# Tuning a minibinder against beta-lactamase

The target is a beta-lactamase from Pseudomonadota.

Target sequence: MMLGVMYAKGQGVKQDDFEAVNWYRKAAEQGDADAQAILGFLYLLGERGVQVNKSLAKEWFGKACDNGNQKGCEYYGKLNRGER

Starting binder sequence: DITFMELVQEELPQIIQDLKNEMKELIKLYKEAKKAGKKEDAKEILEELKSKRERVQIVLDLVKDNPDKFPDKDRKLLEELDKELEKFIKENQ

This is the structural model for those sequences.
């Protein structure tokens, strides 16, 4: 998680959207609920070179919800009801 | 350790600027396609503008749901962006 944030902010490391997303993905795969919610949000917005993918966003928000991230639950519910 | 909301708070000014720049570029491209008679290109660009409006609305909803975490300026900028996109899309459908 922290390395992904450092890449996103450019703090002491080369700013690289690919590397930031890659670090979030690794943390999300290990069950980090905040990383899962961040990844869902990136897929929903299409930021950092990530192509918009609502199905994948919903999947990651659902995992974030299961792991205790409240924003994950909120966005999962919205996407499940078809609200964007 | 940084939370989801902390990341969004730090990124929001750049997100708003990116949305504004993308909207301006797409509107420019739409107008060029229309003048060139490229109807299929213009239609595709309009769909992309609708997609960008959805992203503006997602960020706006997040900001409106958390007024204590985001300055009013950011909410107002997002509202203006949404209204401008709505108007343009309606006028060109």
């Amino acid at each position: 998680m922290m390395l992904g944030v450092m890449y996103a902010k450019g703090q002491g490391v080369k700013q690289d959207d690919f590397e930031a997303v890659n670090w979030y993905r690794k943390a999300a795969e290990q069950g980090d609920a905040d990383a899962q919610a961040i990844l869902g949000f990136l897929y929903l917005l299409g930021e950092r070179g990530v192509q918009v993918n609502k199905s994948l966003a919903k999947e990651w928000f659902g995992k974030a919800c299961d792991n205790g991230n409240q924003k994950g639950c909120e966005y999962y519910g919205k996407l499940n009801r078809g609200e964007r | 350790d940084i939370t989801f909301m902390e990341l969004v708070q730090e990124e929001l000014p750049q997100i708003i600027q990116d949305l504004k720049n993308e909207m301006k570029e797409l509107i420019k491209l739409y107008k060029e396609a229309k003048k060139a008679g490229k109807k299929e290109d213009a239609k595709e660009i309009l769909e992309e503008l609708k997609s960008k409006r959805e992203r503006v609305q997602i960020v706006l909803d997040l900001v409106k749901d958390n007024p204590d975490k985001f300055p009013d300026k950011d909410r107002k900028l997002l509202e203006e962006l949404d209204k401008e996109l709505e108007k343009f899309i309606k006028e060109n459908q």

Every structure and outcome here is a model's prediction, and none has been checked in the lab.

## The N-terminus and the helices

The first candidate, T3→K in the binder's N-terminal loop, ranks lower than the starting design. Neither version settles into a reliable position on the target, so contacts cannot explain the difference. The start remains the parent sequence, the best design so far and the one that receives the next mutation.

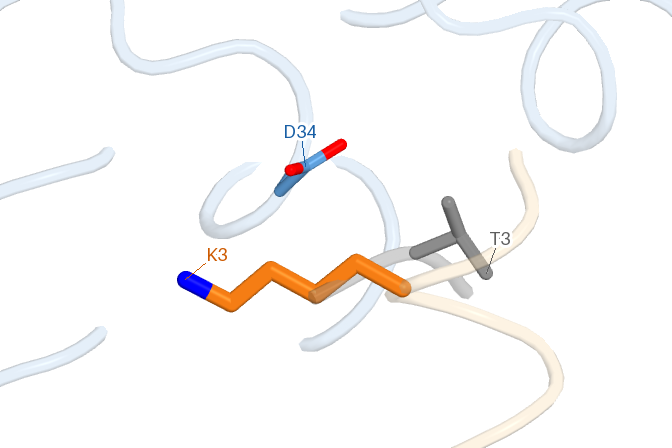
Binder T3→K near target D34, with the old binder laid onto the new pose, the old side chain in gray, the new one in orange and target residues in blue. Throughout, dashed lines are the polar contacts of just the one model drawn; the description keeps to bonds found in a majority of the models.

Pairing I15→K in the binder's helix 1 with D65→Y in helix 2 gives a predicted loss. The model still cannot place the binder with confidence, and the effects of the two mutations cannot be separated here. Both are dropped.

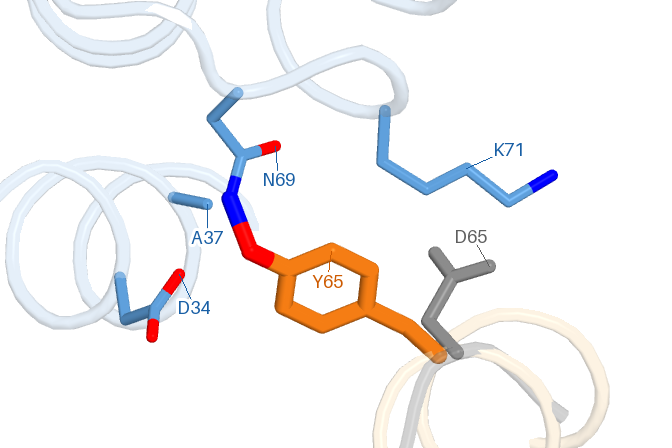
Binder D65→Y with target D34, A37, N69 and K71, the old binder laid onto the new pose.

L7→A, in helix 1, outperforms the parent sequence in silico. The binder now has a defined pose, with A7 resting against target I38. Alanine's methyl group may fit a spot where the branched leucine sits awkwardly. The mutation is carried forward.

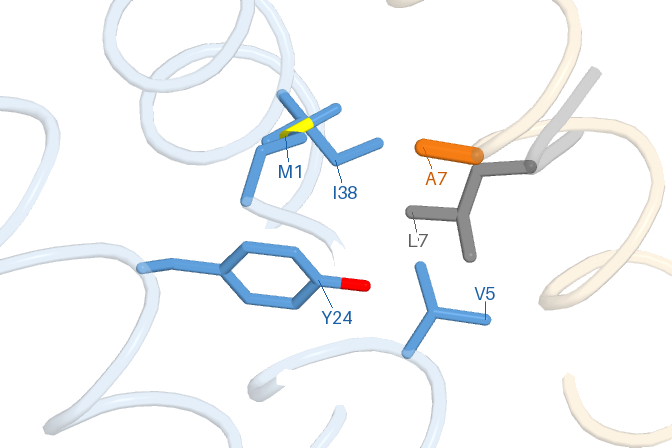
Binder L7→A among target M1, V5, Y24 and I38.

On its own, I15→K ranks far lower than this new parent sequence. Binder I15 lies against target L45 and E47, and with lysine there is no longer a dependable pose. A positive charge near a glutamate looks attractive on paper, but nonpolar contact with the leucine and the glutamate's carbon stem appears to matter more.

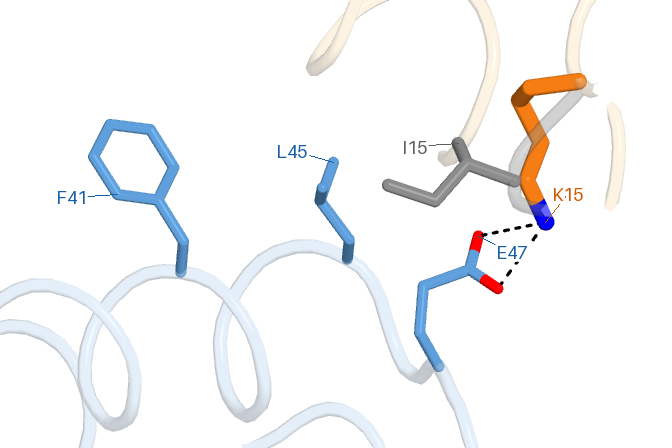
Binder I15→K beside target F41, L45 and E47.

At the tip of the N-terminal loop, D1→S brings a predicted gain. Binder D1 sits close to target D34, putting two negative charges together, whereas serine makes no lasting contact with the target. The benefit probably comes from removing a repulsion, which needs no new bond. S1 joins A7 in the parent sequence.

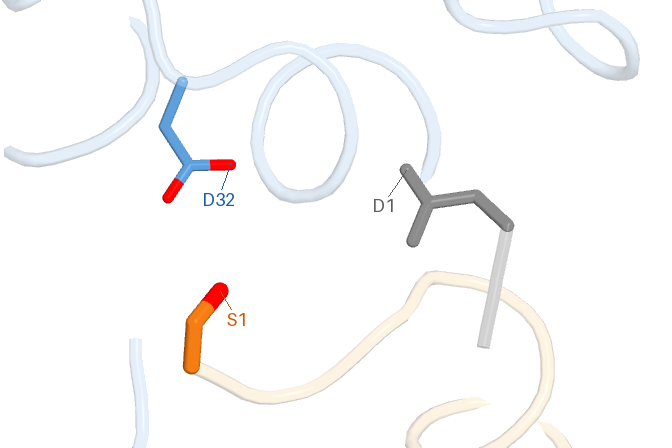
Binder D1→S near target D32, with the old binder overlaid on the new pose.

Back in helix 1, I15→R underperforms badly in silico. The isoleucine's packing against target L45 and E47 is gone, and the binder's placement becomes uncertain. Arginine and lysine thus behave alike, suggesting that this position needs a hydrophobic side chain.

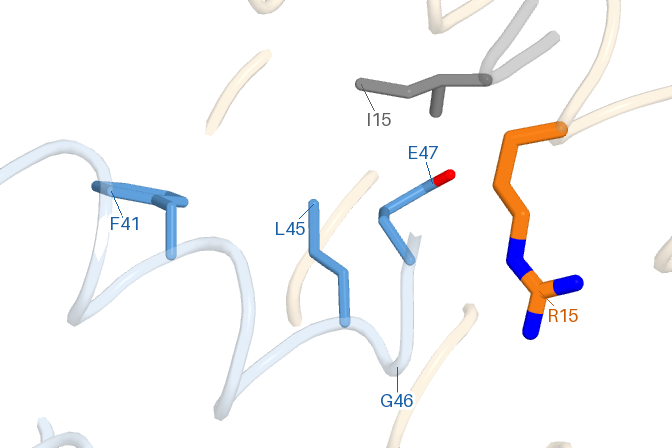
Binder I15→R beside target F41, L45, G46 and E47.

## Side chains facing the target from helices 1 and 2

The helix 2 mutation L62→M produces a large predicted loss. Binder L62 touches target F41 and K71, while methionine keeps F41 but trades K71 for target Y75. Both side chains are hydrophobic and similar in size, so the site may depend on leucine's compact, branched shape.

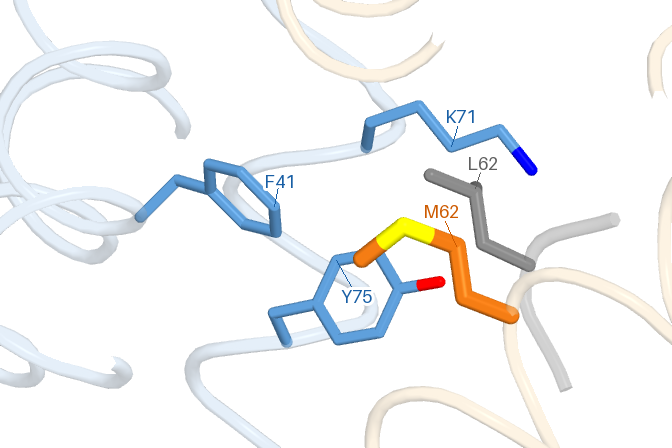
Binder L62→M with target F41, K71 and Y75.

A7→I, in helix 1, ranks lower. Isoleucine keeps alanine's contact with target I38 and also reaches target Y24, but farther along the helix, binder D18 stops packing against target E47. As with leucine here, a branched aliphatic side chain may seat the helix poorly. The parent sequence keeps alanine.

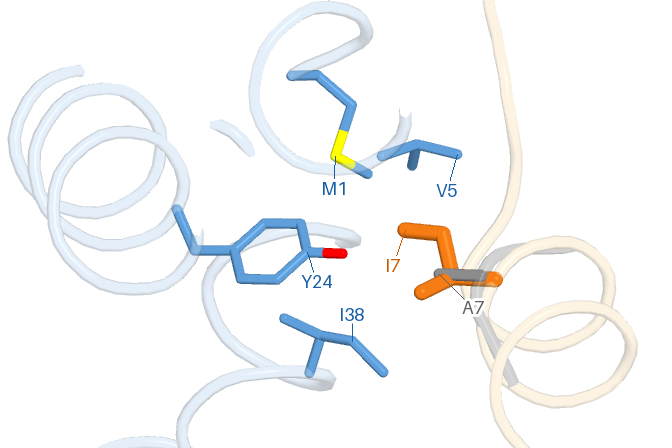
Binder A7→I among target M1, V5, Y24 and I38.

Reversing a helix 1 charge with D18→K is predicted to destabilize the complex severely. Binder D18 rests against target E47 despite their shared negative charge, so lysine might be expected to form a salt bridge. Instead the model finds no convincing pose, a result the contacts do not explain.

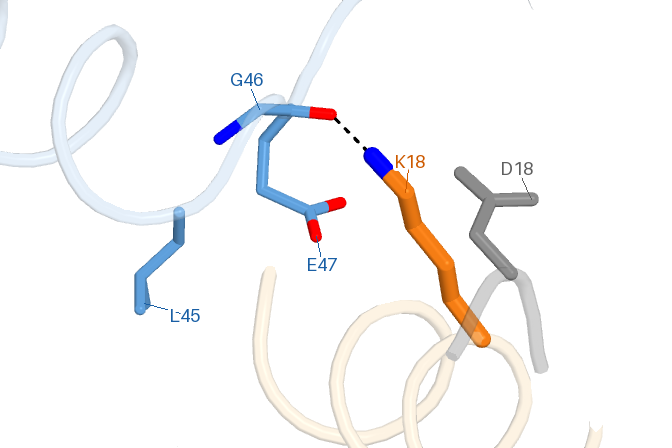
Binder D18→K near target L45, G46 and E47.

With L62→F in helix 2, the candidate ranks far lower. Where leucine nestles against target F41 and K71, phenylalanine leaves the binder without a settled position. Its broad, rigid ring may not fit the space, even with an aromatic neighbor on the target.

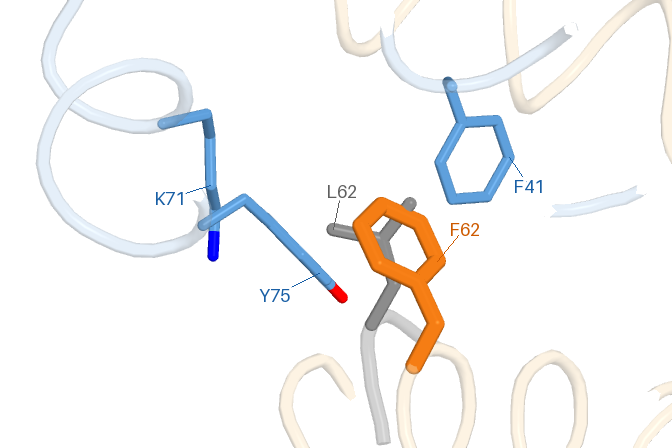
Binder L62→F with target F41, K71 and Y75.

Combining I58→K and L62→R, both in helix 2, gives a steep predicted loss. In the parent sequence, I58 covers target L44 and L45, and L62 meets target F41 and K71. The double mutant cannot be placed reliably. Burying charges against this largely nonpolar surface is probably costly, though neither mutation can be blamed individually.

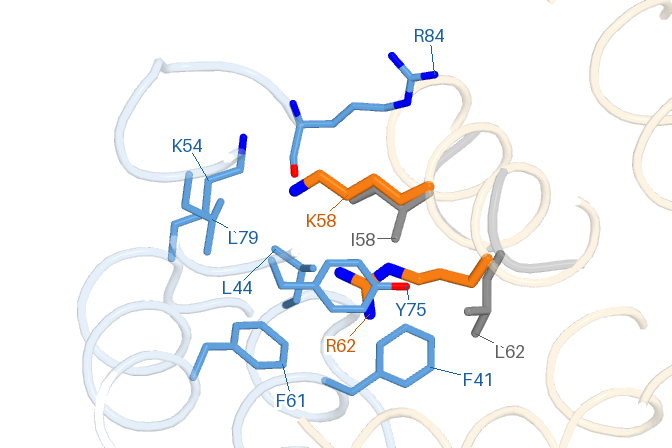
Binder I58→K and L62→R laid onto the earlier design's pose, with target F41, L44, K54, F61, Y75, L79 and R84.

R55→T, a turn away in helix 2, underperforms by a wide margin in silico. Binder R55 lies against target L45 and V52, whereas threonine only grazes target L44, L45 and K54. Binder I58 and V59 also lose their hold on target L45, and binder E11 loses a hydrogen bond to target Y24.

New hydrogen bonds from binder S51 to target K54, and contact between binder I58 and target Y75, do not compensate. Arginine's long side chain seems to serve as packing material here, a role that a short threonine cannot fill.

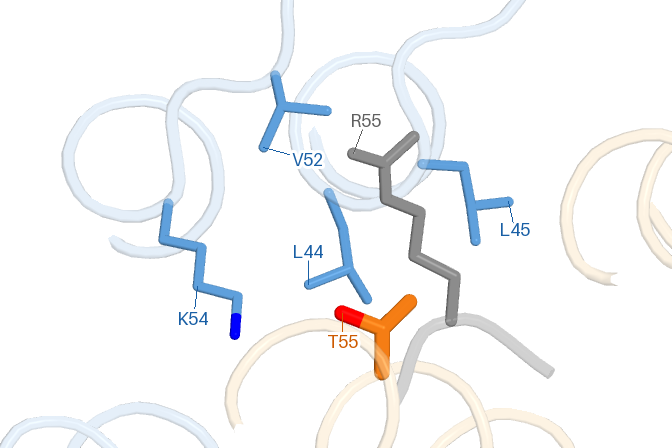
Binder R55→T beside target L44, L45, V52 and K54.

Near the start of helix 1, M5→N ranks far lower. Both side chains merely brush target K71, but contacts disappear elsewhere: binder F4 with target Y75, binder D18 with target E47, and binder R55 with target V52. Asparagine favors helices less than methionine does, so it may disturb how the binder presents its other side chains.

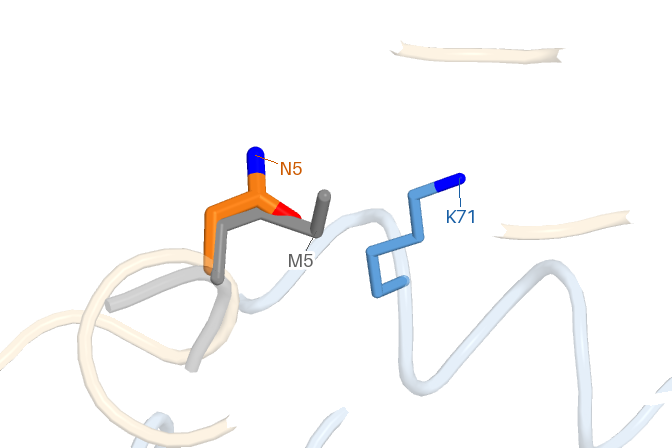
Binder M5→N next to target K71.

A7→Y, in the same helix, delivers a large predicted gain. Tyrosine retains the contact with target I38 and adds one with target Y24. Binder M5 now packs against target K71, although binder E11 gives up its hydrogen bond to target Y24.

Isoleucine touches the same two target residues and ranks below alanine, so neither reach nor size alone explains this position. A flat aromatic ring plausibly matches the surface better than a branched chain. Y7 replaces A7 in the parent sequence.

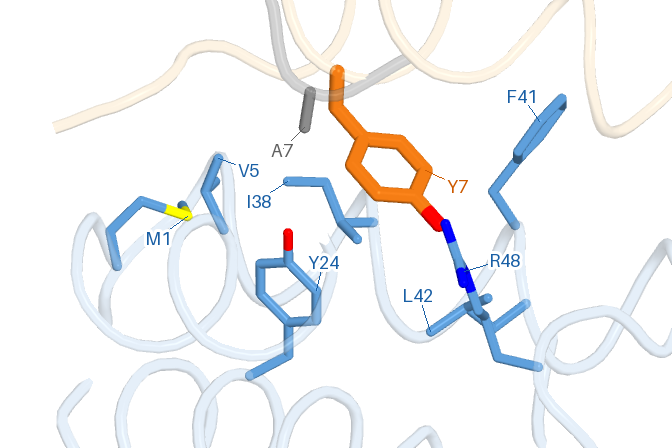
Binder A7→Y among target M1, V5, Y24, I38, F41, L42 and R48.

## Around target E47 and K71, and along helix 2

Together, L19→K in helix 1 and N66→H in the loop after helix 2 are predicted to stabilize the complex. Binder L19 has no persistent partner on the target, while K19 forms a salt bridge with target E47 and a hydrogen bond to the backbone of target L45. Binder N66 only skims target K71, while H66 both packs against it and hydrogen-bonds to it.

Both mutations add polar contacts beside the hydrophobic patch, and either or both could account for the gain. The pair is carried forward.

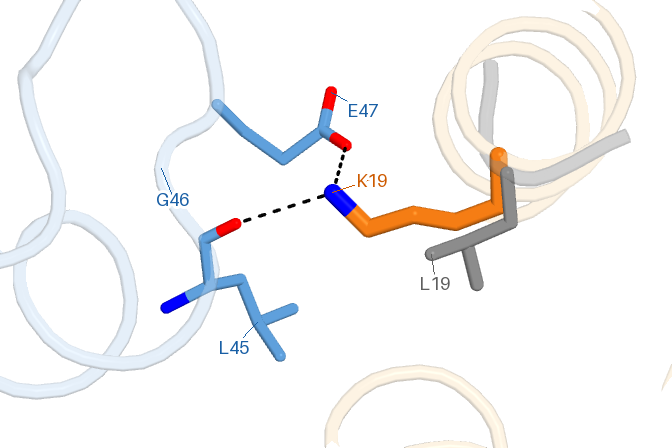
Binder L19→K near target L45, G46 and E47.

E40→D, in helix 2, leaves the ranking essentially unchanged. Neither side chain makes regular contact with the target, and the charge is the same, which probably explains the indifference. The parent sequence keeps E40.

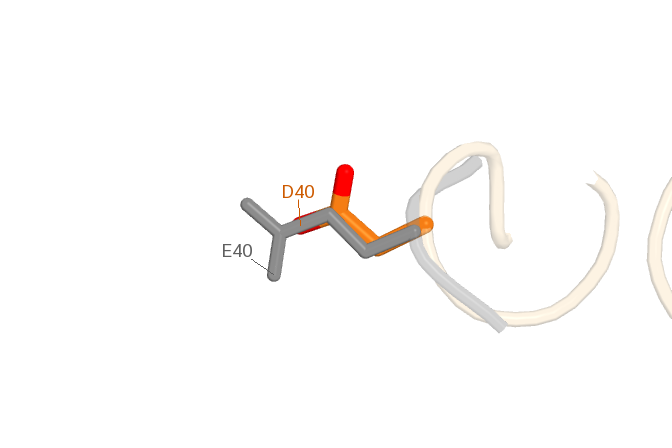
Binder E40→D, with no target residue close enough to be drawn.

Also in helix 2, L62→Q incurs a heavy predicted loss. Leucine's contacts with target F41 and K71 give way to an uncertain pose. Glutamine is roughly the same size, but unbranched near the spot where leucine forks and polar at its tip. Taken with methionine and phenylalanine, this suggests that the site needs leucine's shape as well as its hydrophobicity. L62 stays.

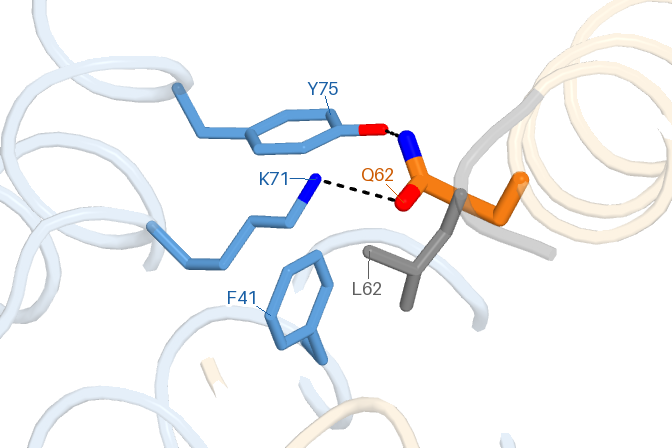
Binder L62→Q with target F41, K71 and Y75.

## The whole interface

The best design overall carries D1→S, L7→Y, L19→K and N66→H. It ranks far higher than the start and has a confidently predicted interface.

Final binder sequence: SITFMEYVQEELPQIIQDKKNEMKELIKLYKEAKKAGKKEDAKEILEELKSKRERVQIVLDLVKDHPDKFPDKDRKLLEELDKELEKFIKENQ

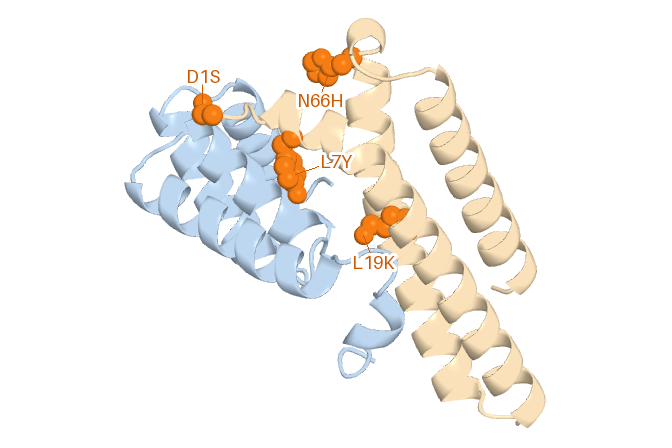
The whole final complex, with the target in pale blue, the binder in pale orange and the side chains that differ from the start as orange spheres.

The predictions favor a binder whose two contacting helices cover the nonpolar surface around target I38, F41, L44 and L45. On helix 1, binder F4 lies against target A37, I38, F41, K71 and Y75, and binder V8 meets target F41, though neither position is varied here. Binder position 7 does best with an aromatic tyrosine against target Y24 and I38, and position 15 with a hydrophobic isoleucine against target L45 and E47.

On helix 2, the model prefers leucine at binder position 62 to every alternative tried. It also favors the long arginine at position 55, which shares target L45 with binder I58 and V59.

Around that core, the favored design places polar partners: binder K19 with target E47, binder H66 with target K71, and salt bridges from binder E11, E54 and D61 to target R48, K54 and R84, respectively. A neutral serine at binder position 1 avoids putting an acid beside target D34.

The predictions argue against positive charges at binder position 15 or at 58 and 62 together, leucine or isoleucine at 7, and short polar replacements for binder M5 or R55. They also caution against flipping a charge just because a like charge is nearby: binder D18 sits against target E47, yet lysine there is predicted to be far worse.